# Nanobody substitutions at the surface of a KaiC-like protein

Target, a KaiC-like domain-containing protein from Thermococcaceae: MEMRKEMLFDVMDKTPFGDLVLIEDETSYGSVLVAYALLRYARERGMKIMIDDILDSLFLVKKHLEFFGIREDFSNAIVIKTGGKMDVGNVIRKIPLEPELVIYLSRYESLINEIFSIGEYINIILNPERLFAFVEKPTELYMVINFIQGFLGNKSRKAFYIIDKNIASTLKFNPIPELEGIATTVAYIRGENGKGKVTFGKTPFIELLDREFEISLEKVLQW

Starting nanobody (VHH) binder: QVQLQESGGGLVQPGSSLRLSCAASGFAFDEYFMHWVRQAPGKGPEWVSIILPNPNFFNYATSVKGRFSISRDNPSKTLYLQMNSLRPEDSAVYYCARKRDPDDPDYSPNDDNWYRGQGTQVTVSS

Predicted starting complex, target first:
């Protein structure tokens, strides 16, 4: 079944502020596809967008879009960089990842508390498995998970975590089971030959369970 | 040394406009979020507005949205608040503010966490 723009945007409209949407990507391009779809949604709804760029993930998204002939500069998104060197969009803060994770989380919290007042926004968290790659002990895993869980019910944002499932499964501590437990929606992206197949493992929208949707970058470009 | 100096307040009638200015020095102004905060007699501080280093990103408290406009001129290190359609409940001392340590998660509204100037009085009286 083809995923139509109107259906996807309706699901996103009905997703409450304060929700966490986990998107488990098994493809080589799913993060590009989902990030661009969310950008189009935010633009069409006139919504503010914030991107968590972890270790230059956004630079890769930009370059991959260029391979498809799309010149996206992300000029309407505010960007929080976690490490990395390649600035894309309106970078408002760079937070180094090299220090202990508790220091990183404290600095991130300081920033979020200060900009909480920018109102409601779409938050895209690109490739959080890159942050979890620095977890060396179970206590650090639960520190990060508990920090993320603390944002549930925060009416300032709808959060979309786009995680590379293949890379996450190779980590010393795979965060996916814990993230699935706190997410209100869990979607899976599989695919081949430039087409994504989307299924839902957890959703408040029961009609989406046990259905498979097709989505492609080519069609999202036409939205 | 961080210095912030507000100006432009005054006594006006309801429905009037005022434009507040804040002259900043002693820090890289174009790298910091800037805020307006106001404090009426006998009340705690009330956040009014924020503007990011990129001036195209800003927001307002619900009580002033649609009436107030924040802006900044990074080359001149100046923050502005255009206040239109003023109401008696807007009467307060207005401060421009900057967080002392952007990395400290404690954002409690006090002088240990924030730089602010001496303030400028706005009085809206019929």
């Amino acid at each position: 079944m083809e995923m139509r723009k109107e259906m996807l945007f309706d699901v996103m409209d009905k997703t409450p502020f304060g929700d966490l949407v986990l998107i488990e990507d098994e493809t080589s391009y799913g993060s590009v596809l989902v990030a661009y779809a969310l950008l189009r949604y935010a633009r069409e709804r006139g919504m503010k967008i914030m991107i968590d760029d972890i270790l230059d993930s956004l630079f890769l998204v930009k370059k991959h879009l260029e391979f498809f002939g799309i010149r996206e500069d992300f000029s309407n998104a505010i960007v929080i960089k976690t490490g990395g060197k390649m600035d894309v969009g309106n970078v408002i803060r760079k937070i180094p990842l090299e220090p202990e994770l508790v220091i990183y989380l404290s600095r991130y919290e300081s920033l979020i508390n200060e900009i909480f007042s920018i109102g409601e926004y779409i938050n895209i968290i690109l490739n959080p498995e890159r942050l979890f790659a620095f977890v060396e002990k179970p206590t650090e895993l639960y520190m990060v998970i508990n920090f993320i869980q603390g944002f549930l019910g925060n009416k300032s944002r709808k959060a979309f975590y786009i995680i590379d499932k293949n890379i996450a499964s190779t980590l010393k501590f795979n965060p996916i089971p814990e993230l699935e437990g706190i997410a209100t929606t869990v979607a899976y992206i599989r695919g081949e030959n430039g087409k994504g197949k989307v299924t839902f493992g957890k959703t408040p929208f029961i009609e989406l369970l046990d259905r498979e949707f097709e989505i492609s970058l080519e069609k999202v470009l036409q939205w | 040394q961080v210095q912030l100096q507000e100006s432009g307040g005054g006594l006006v009638q309801p429905g009037s406009s005022l434009r507040l200015s804040c002259a900043a020095s002693g820090f890289a102004f174009d790298e910091y979020f800037m805020h307006w905060v106001r404090q009426a007699p006998g009340k705690g501080p009330e956040w009014v507005s924020i503007i990011l280093p990129n001036p195209n990103f800003f927001n307002y408290a619900t009580s002033v949205k649609g009436r107030f406009s924040i802006s900044r001129d990074n080359p001149s290190k100046t923050l502005y608040l255009q206040m239109n359609s003023l109401r008696p409940e807007d009467s307060a001392v207005y401060y421009c503010a900057r967080k002392r340590d952007p990395d400290d998660p404690d954002y409690s509204p006090n002088d240990d966490n924030w730089y602010r100037g001496q303030g400028t009085q706005v009085t809206v009286s019929s």

The site on the target combined a helical face, running from Ser106 to Ile118, with strand and loop residues including Ile78, Asn90, Ile92 and Arg93. It offered a cluster of aliphatic side chains alongside charged residues such as Arg107 and Glu114. Numbering is sequential along each chain and follows no antibody scheme. All structures and binding effects here were model predictions, so experiments might show something different.

## CDR2 and CDR3 at the target's loop and helix

Trial 1 changed Pro53 to Gln in the binder's CDR2 and was predicted to improve binding. Proline had made no stable contact, whereas glutamine hydrogen-bonded to the backbone of target Ile92. Its flexible amide probably reached a polar group that the proline ring could not engage. This design became the template, the best so far and the basis for further substitutions.

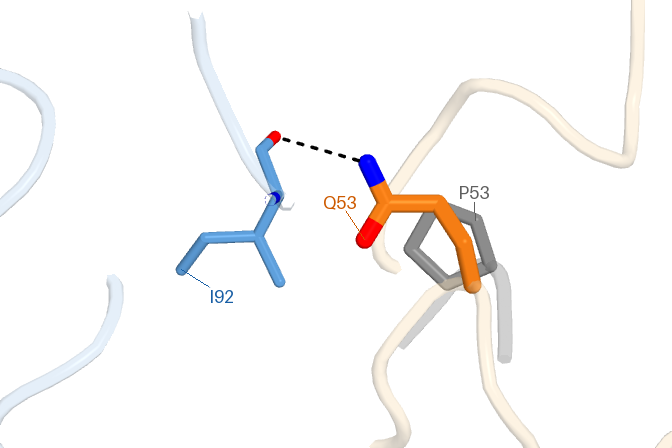
Pro53 to Gln beside target Ile92, with the old side chain gray, the new one orange and the target blue. Here and below, any dashes link polar atoms that lie close in one sampled model; only those that persist from model to model count as bonds in the text.

Trial 2 combined Tyr32 to His, Gln53 to Pro, Pro102 to Leu and Ser108 to Thr, and predicted binding was much weaker than the template's. The bond to target Ile92 disappeared. In CDR3, the backbone of Pro102 had hydrogen-bonded to target Arg93 and Ser110, but leucine only grazed Arg93. Binder positions 32 and 108 made no lasting contact in either design, so the losses at 53 and 102 were plausible, though unseparated, causes.

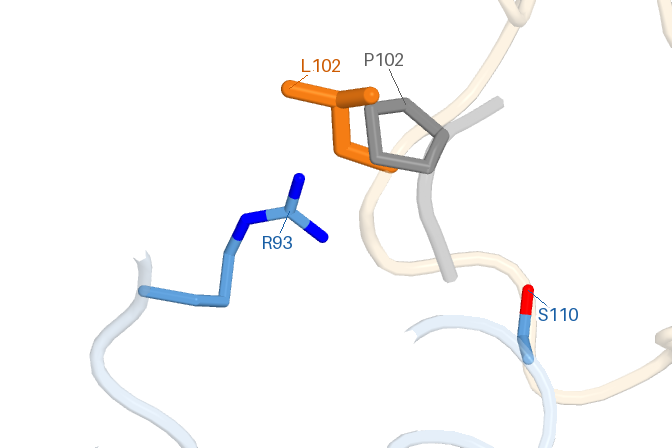
Pro102 to Leu, with target Arg93 and Ser110.

In trial 3, Lys99 to Leu in CDR3 was predicted to impair binding. Leucine still lay against target Glu114 but lacked an amino group to keep the hydrogen bond to target Ser110. Elsewhere, binder Asn54 lost its hydrogen bond to target Asn90, and binder Asp103 its salt bridge to target Arg107. The template kept lysine.

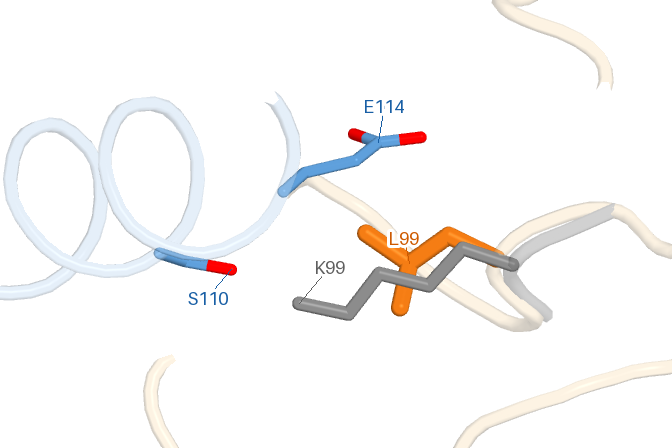
Lys99 to Leu, with target Ser110 and Glu114.

## CDR2 over the target's isoleucines

Trial 4 changed Leu52 to Asn, Phe57 to Met, Lys99 to Tyr and Tyr107 to Phe, and computed binding went down sharply. In the template, Leu52 covered target Ile78, Ile92 and Ile118, while Phe57 rested on target Asn76, Ile78 and Asn90. The variant could not be placed reliably. A polar amide may have suited the isoleucines poorly, but no substitution was isolated.

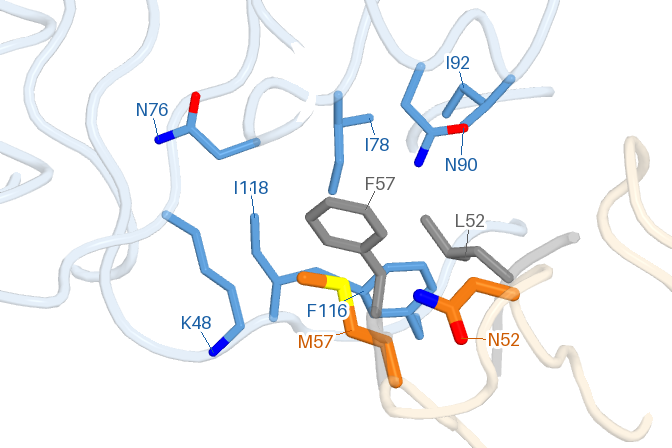
Phe57 to Met and Leu52 to Asn, with target residues including Ile78, Asn90, Ile92 and Ile118.

With His35 to Asn, Leu52 to Tyr, Asn54 to His and Asp103 to Gln, the trial 5 design was predicted to bind far more weakly. Binder His35 and Asn54 had hydrogen-bonded to target Glu114 and Asn90, respectively, and Asp103 had paired with target Arg107. No dependable arrangement emerged. Neutral glutamine could not preserve a salt bridge, and tyrosine may have crowded the space that leucine filled.

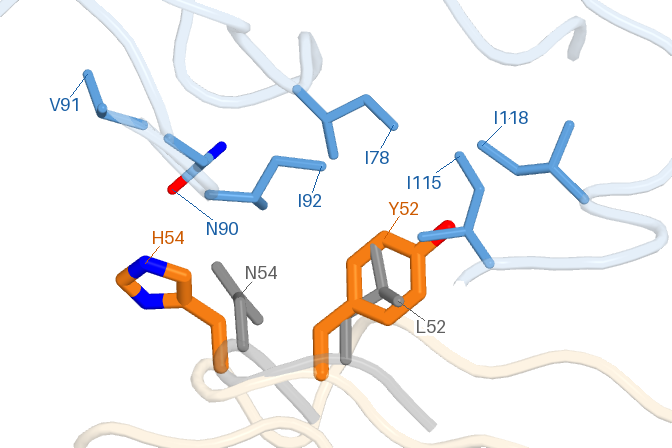
Leu52 to Tyr and Asn54 to His, near target Ile78, Asn90, Ile92, Ile115 and Ile118.

## CDR3 along the helical face

Trial 6 introduced Gln53 to Pro, Ser108 to Asp, Pro109 to Tyr and Asp111 to Ser, leaving predicted binding essentially unchanged. The altered CDR3 positions had no persistent contact before or after, and the bond to target Ile92 was lost again. The binder shifted, bringing its Ile50 against target Ser117 while its Lys99 and Pro102 lost hydrogen bonds to target Ser110. These contacts did not clearly explain the even result, and the template was retained.

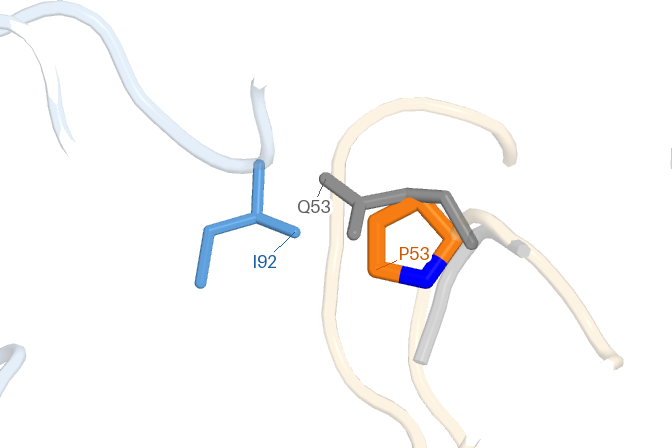
Gln53 to Pro, with target Ile92.

Trial 7 combined Lys99 to Leu, Pro102 to Ile, Ser108 to Asp and Asn110 to Leu, and computed binding went up. Ile102 settled against target Ser106 and Arg107, replacing proline's backbone hydrogen bonds, while Leu99 kept the contact with target Glu114. Binder positions 108 and 110 still had no regular partner. In CDR2, Ile50 gained contact with target Ser117, and Leu52 with target Ile115.

Closer packing may have outweighed the lost hydrogen bonds to target Ser110. Because Leu99 alone had been unfavorable, the gain appeared to depend on one or more accompanying substitutions. All four were carried into the new template, alongside Gln53.

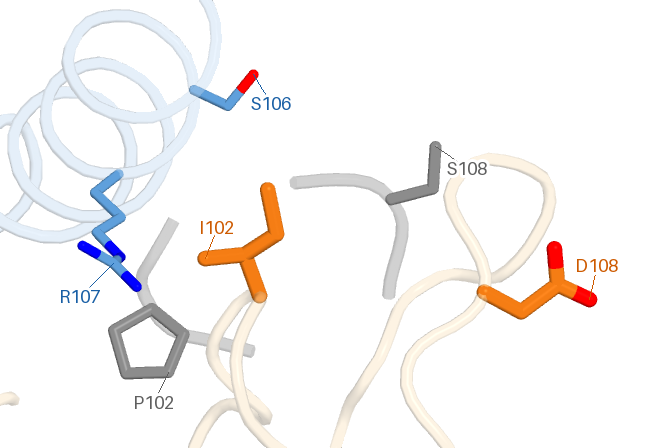
Pro102 to Ile and Ser108 to Asp, with target Ser106 and Arg107 and the old binder laid onto the new pose.

## CDR1 and CDR2 at the hydrophobic patch

Trial 8 changed Phe33 to His, Ile50 to Val, Phe57 to Val and Ile102 to Leu, and was predicted to impair binding severely. Phe33 in CDR1 had nestled among target Ile92, Leu111, Glu114 and Ile115, and binder Ile50 against target Ser117 and Ile118. The variant's position was uncertain, but its smaller or more polar side chains probably covered this patch less well.

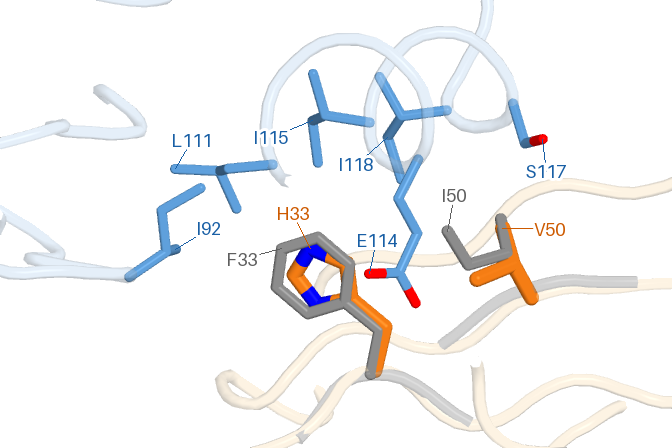
Phe33 to His and Ile50 to Val, overlaid on the earlier pose near target Ile92, Leu111, Ile115 and Ile118.

After Phe33 to Ile, Leu52 to Tyr, Ile102 to Asp and Asp103 to Leu in trial 9, predicted binding was far weaker. No trustworthy complex was obtained. The substitutions reshaped the residues facing the target's isoleucines and removed the acid paired with target Arg107. An aspartate one position earlier did not rescue the combination.

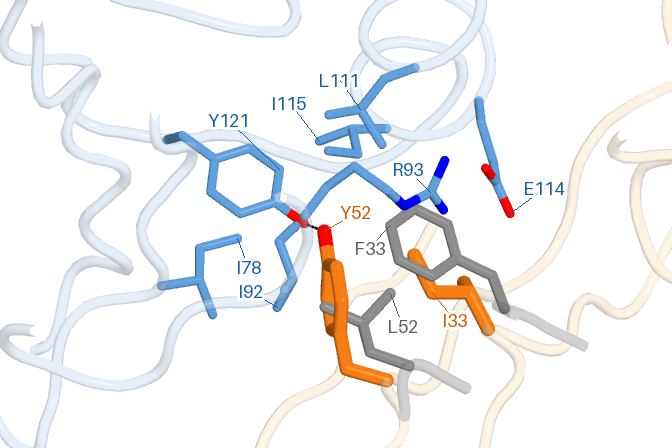
Leu52 to Tyr and Phe33 to Ile, near target Ile78, Ile92, Leu111 and Ile115.

Trial 10 made the substitutions Phe33 to His, Ile50 to Lys, Gln53 to Trp and Asn59 to His, and computed binding went down steeply. Binder Gln53 and Asn59 had both hydrogen-bonded to the target backbone, and the new contacts could not be established. Replacing these amides, or putting a charge beside target Ile118, could have added to any cost at binder position 33.

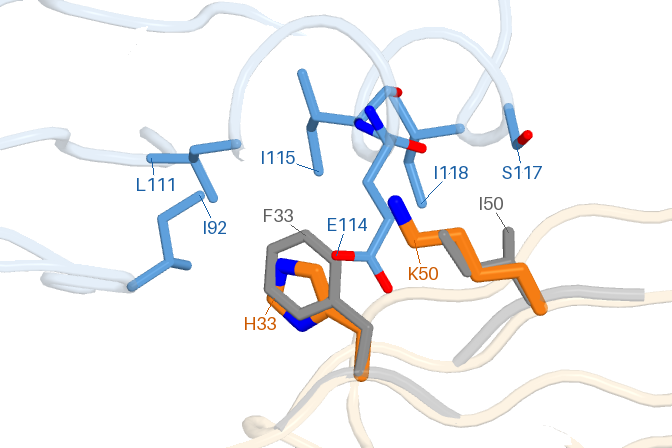
Phe33 to His and Ile50 to Lys, overlaid on the earlier pose near target Ile92, Glu114, Ser117 and Ile118.

## Around target Glu114 and Ile118

In trial 11, Asn59 to Tyr in CDR2 gave a design predicted to bind more weakly. Asparagine had hydrogen-bonded to the backbone of target Ser117 and Ile118. Tyrosine touched target Lys48 and Ile118 without those bonds, and binder Ile50 and Leu52 lost some of their helix contacts. A compact amide apparently fitted this end of the helix better than a large ring.

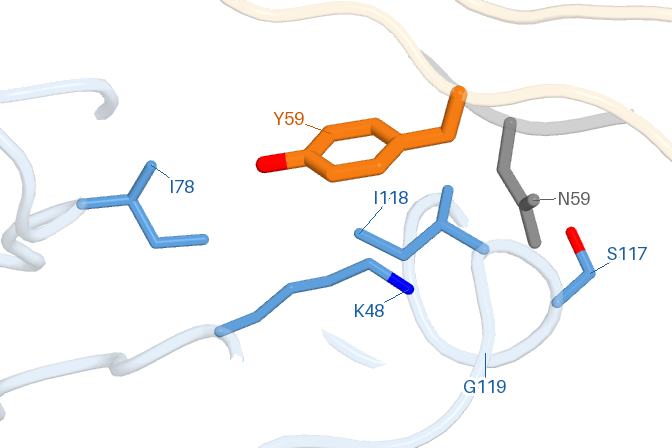
Asn59 to Tyr, with target Lys48, Ile78, Ser117, Ile118 and Gly119.

Trial 12 changed only Phe33 to Asp, and predicted binding was much weaker. The variant had no well-defined placement. Aspartate removed the broad nonpolar ring and would have put a negative charge near target Glu114, either of which could have been costly.

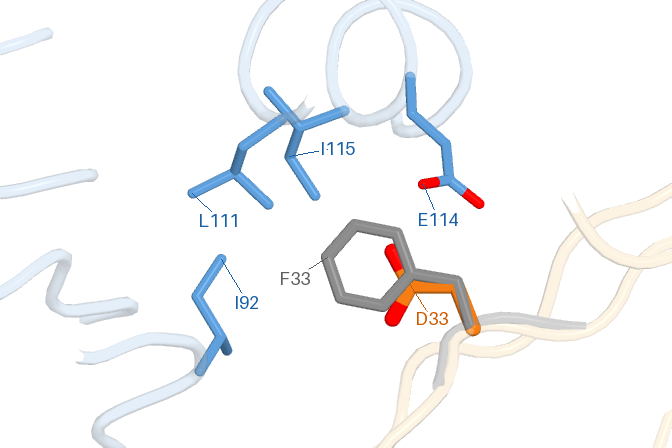
Phe33 to Asp, overlaid on the earlier pose with target Ile92, Leu111, Glu114 and Ile115.

Leu99 to Ile, in trial 13, was predicted to impair binding. Both isomers leaned on target Glu114, so the contacts did not explain the difference. Branching closer to the backbone may have fitted less comfortably.

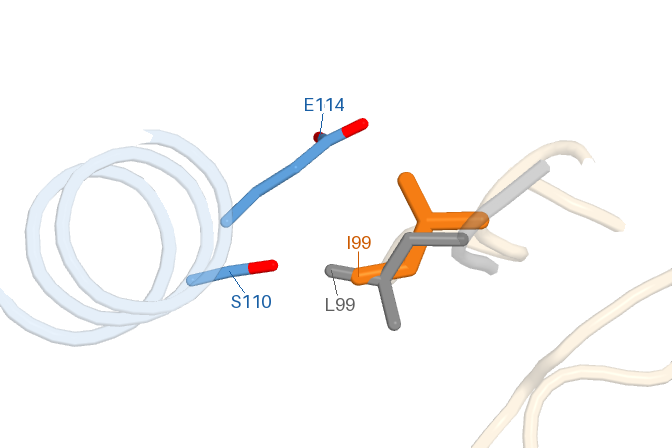
Leu99 to Ile, with target Ser110 and Glu114.

Trial 14 combined Phe33 to Ile, Ile50 to Leu, Gln53 to Gly and Asp103 to Leu, and computed binding went down greatly. The variant's orientation was unresolved. Positions 33 and 50 stayed hydrophobic but changed shape, while the side chains bonding to target Ile92 and Arg107 were removed. Their separate costs remained unknown.

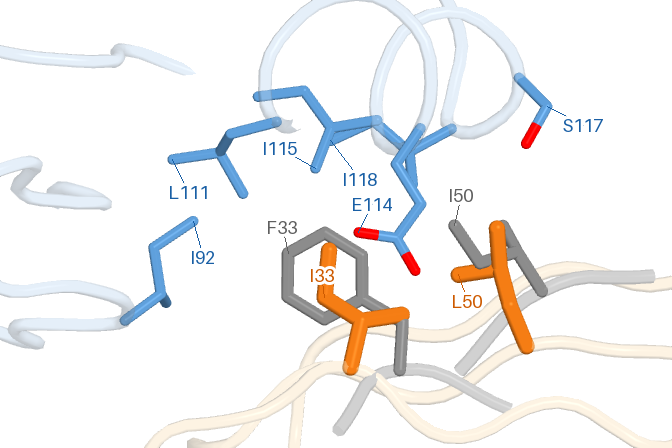
Phe33 to Ile and Ile50 to Leu, near target Ile92, Leu111, Ile115 and Ile118.

In trial 15, Phe33 to His alone made predicted binding far weaker. Histidine kept an aromatic ring, yet no reliable complex resulted. Its smaller, more polar ring probably matched target Ile92, Leu111 and Ile115 poorly. This substitution could have sufficed for the losses in trials 8 and 10.

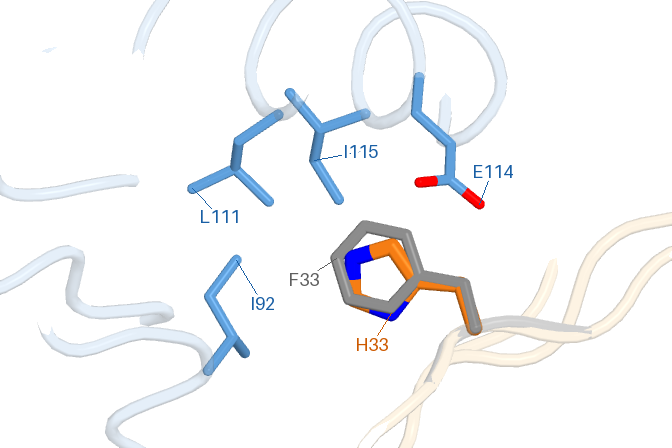
Phe33 to His, overlaid on the earlier pose with target Ile92, Leu111, Glu114 and Ile115.

Trial 16 changed Phe33 to Tyr, Leu52 to Trp, Gln53 to Ile and Leu99 to Tyr, and the design was predicted to bind much more weakly. Its contacts could not be assigned with confidence. The larger side chains may have overfilled the space around target Ile78, Glu114 and Ile115, and isoleucine lacked glutamine's hydrogen-bonding amide.

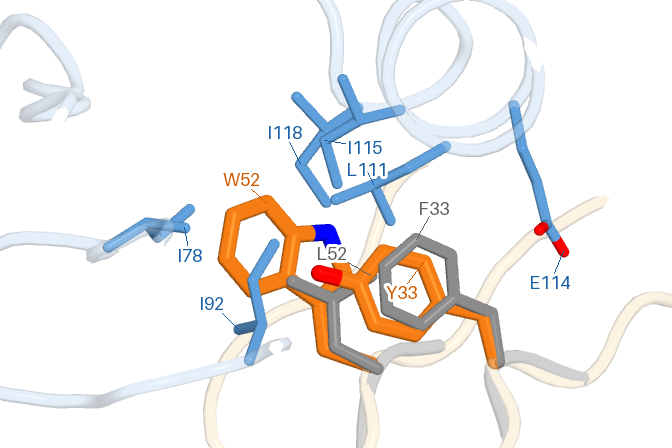
Leu52 to Trp and Phe33 to Tyr, overlaid on the earlier pose near target Ile78, Ile92, Glu114 and Ile115.

## The whole interface

The best design was the template from trial 7, carrying Pro53 to Gln, Lys99 to Leu, Pro102 to Ile, Ser108 to Asp and Asn110 to Leu. Its predicted binding was far stronger than that of the starting nanobody, and its interface was modelled with moderate confidence.

Final sequence: QVQLQESGGGLVQPGSSLRLSCAASGFAFDEYFMHWVRQAPGKGPEWVSIILQNPNFFNYATSVKGRFSISRDNPSKTLYLQMNSLRPEDSAVYYCARLRDIDDPDYDPLDDNWYRGQGTQVTVSS

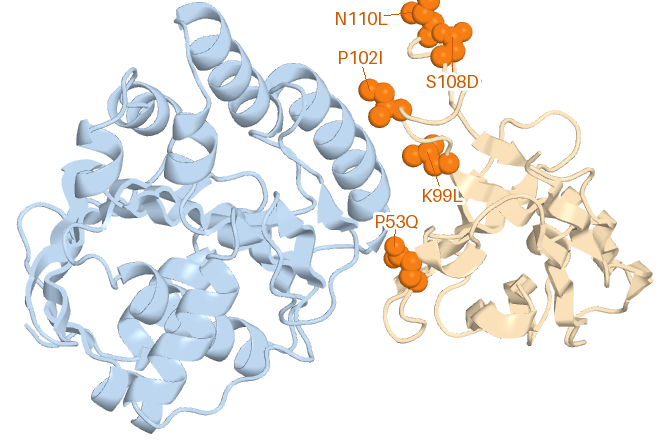
The final complex, with the target pale blue, the binder pale orange and side chains that differ from the start as orange spheres.

The predictions favored a closely fitted hydrophobic center. The clearest preference was for phenylalanine at binder position 33, against target Ile92, Leu111 and Ile115. Binder Ile50, Leu52 and Phe57 extended this nonpolar cover, although they were changed only in combinations.

Around that center, single substitutions supported amides at binder positions 53 and 59, where Gln and Asn reached the target backbone. The favored design also kept His35, Asn54 and Asp103 as polar partners for target Glu114, Asn90 and Arg107, respectively. In CDR3, Leu99 and Ile102 were favored as part of a set with Asp108 and Leu110.

The predictions argued against a polar or charged residue at binder position 33, tyrosine at 59, and isoleucine or an unaccompanied leucine at 99. They also disfavored changing several of the central contact residues at once.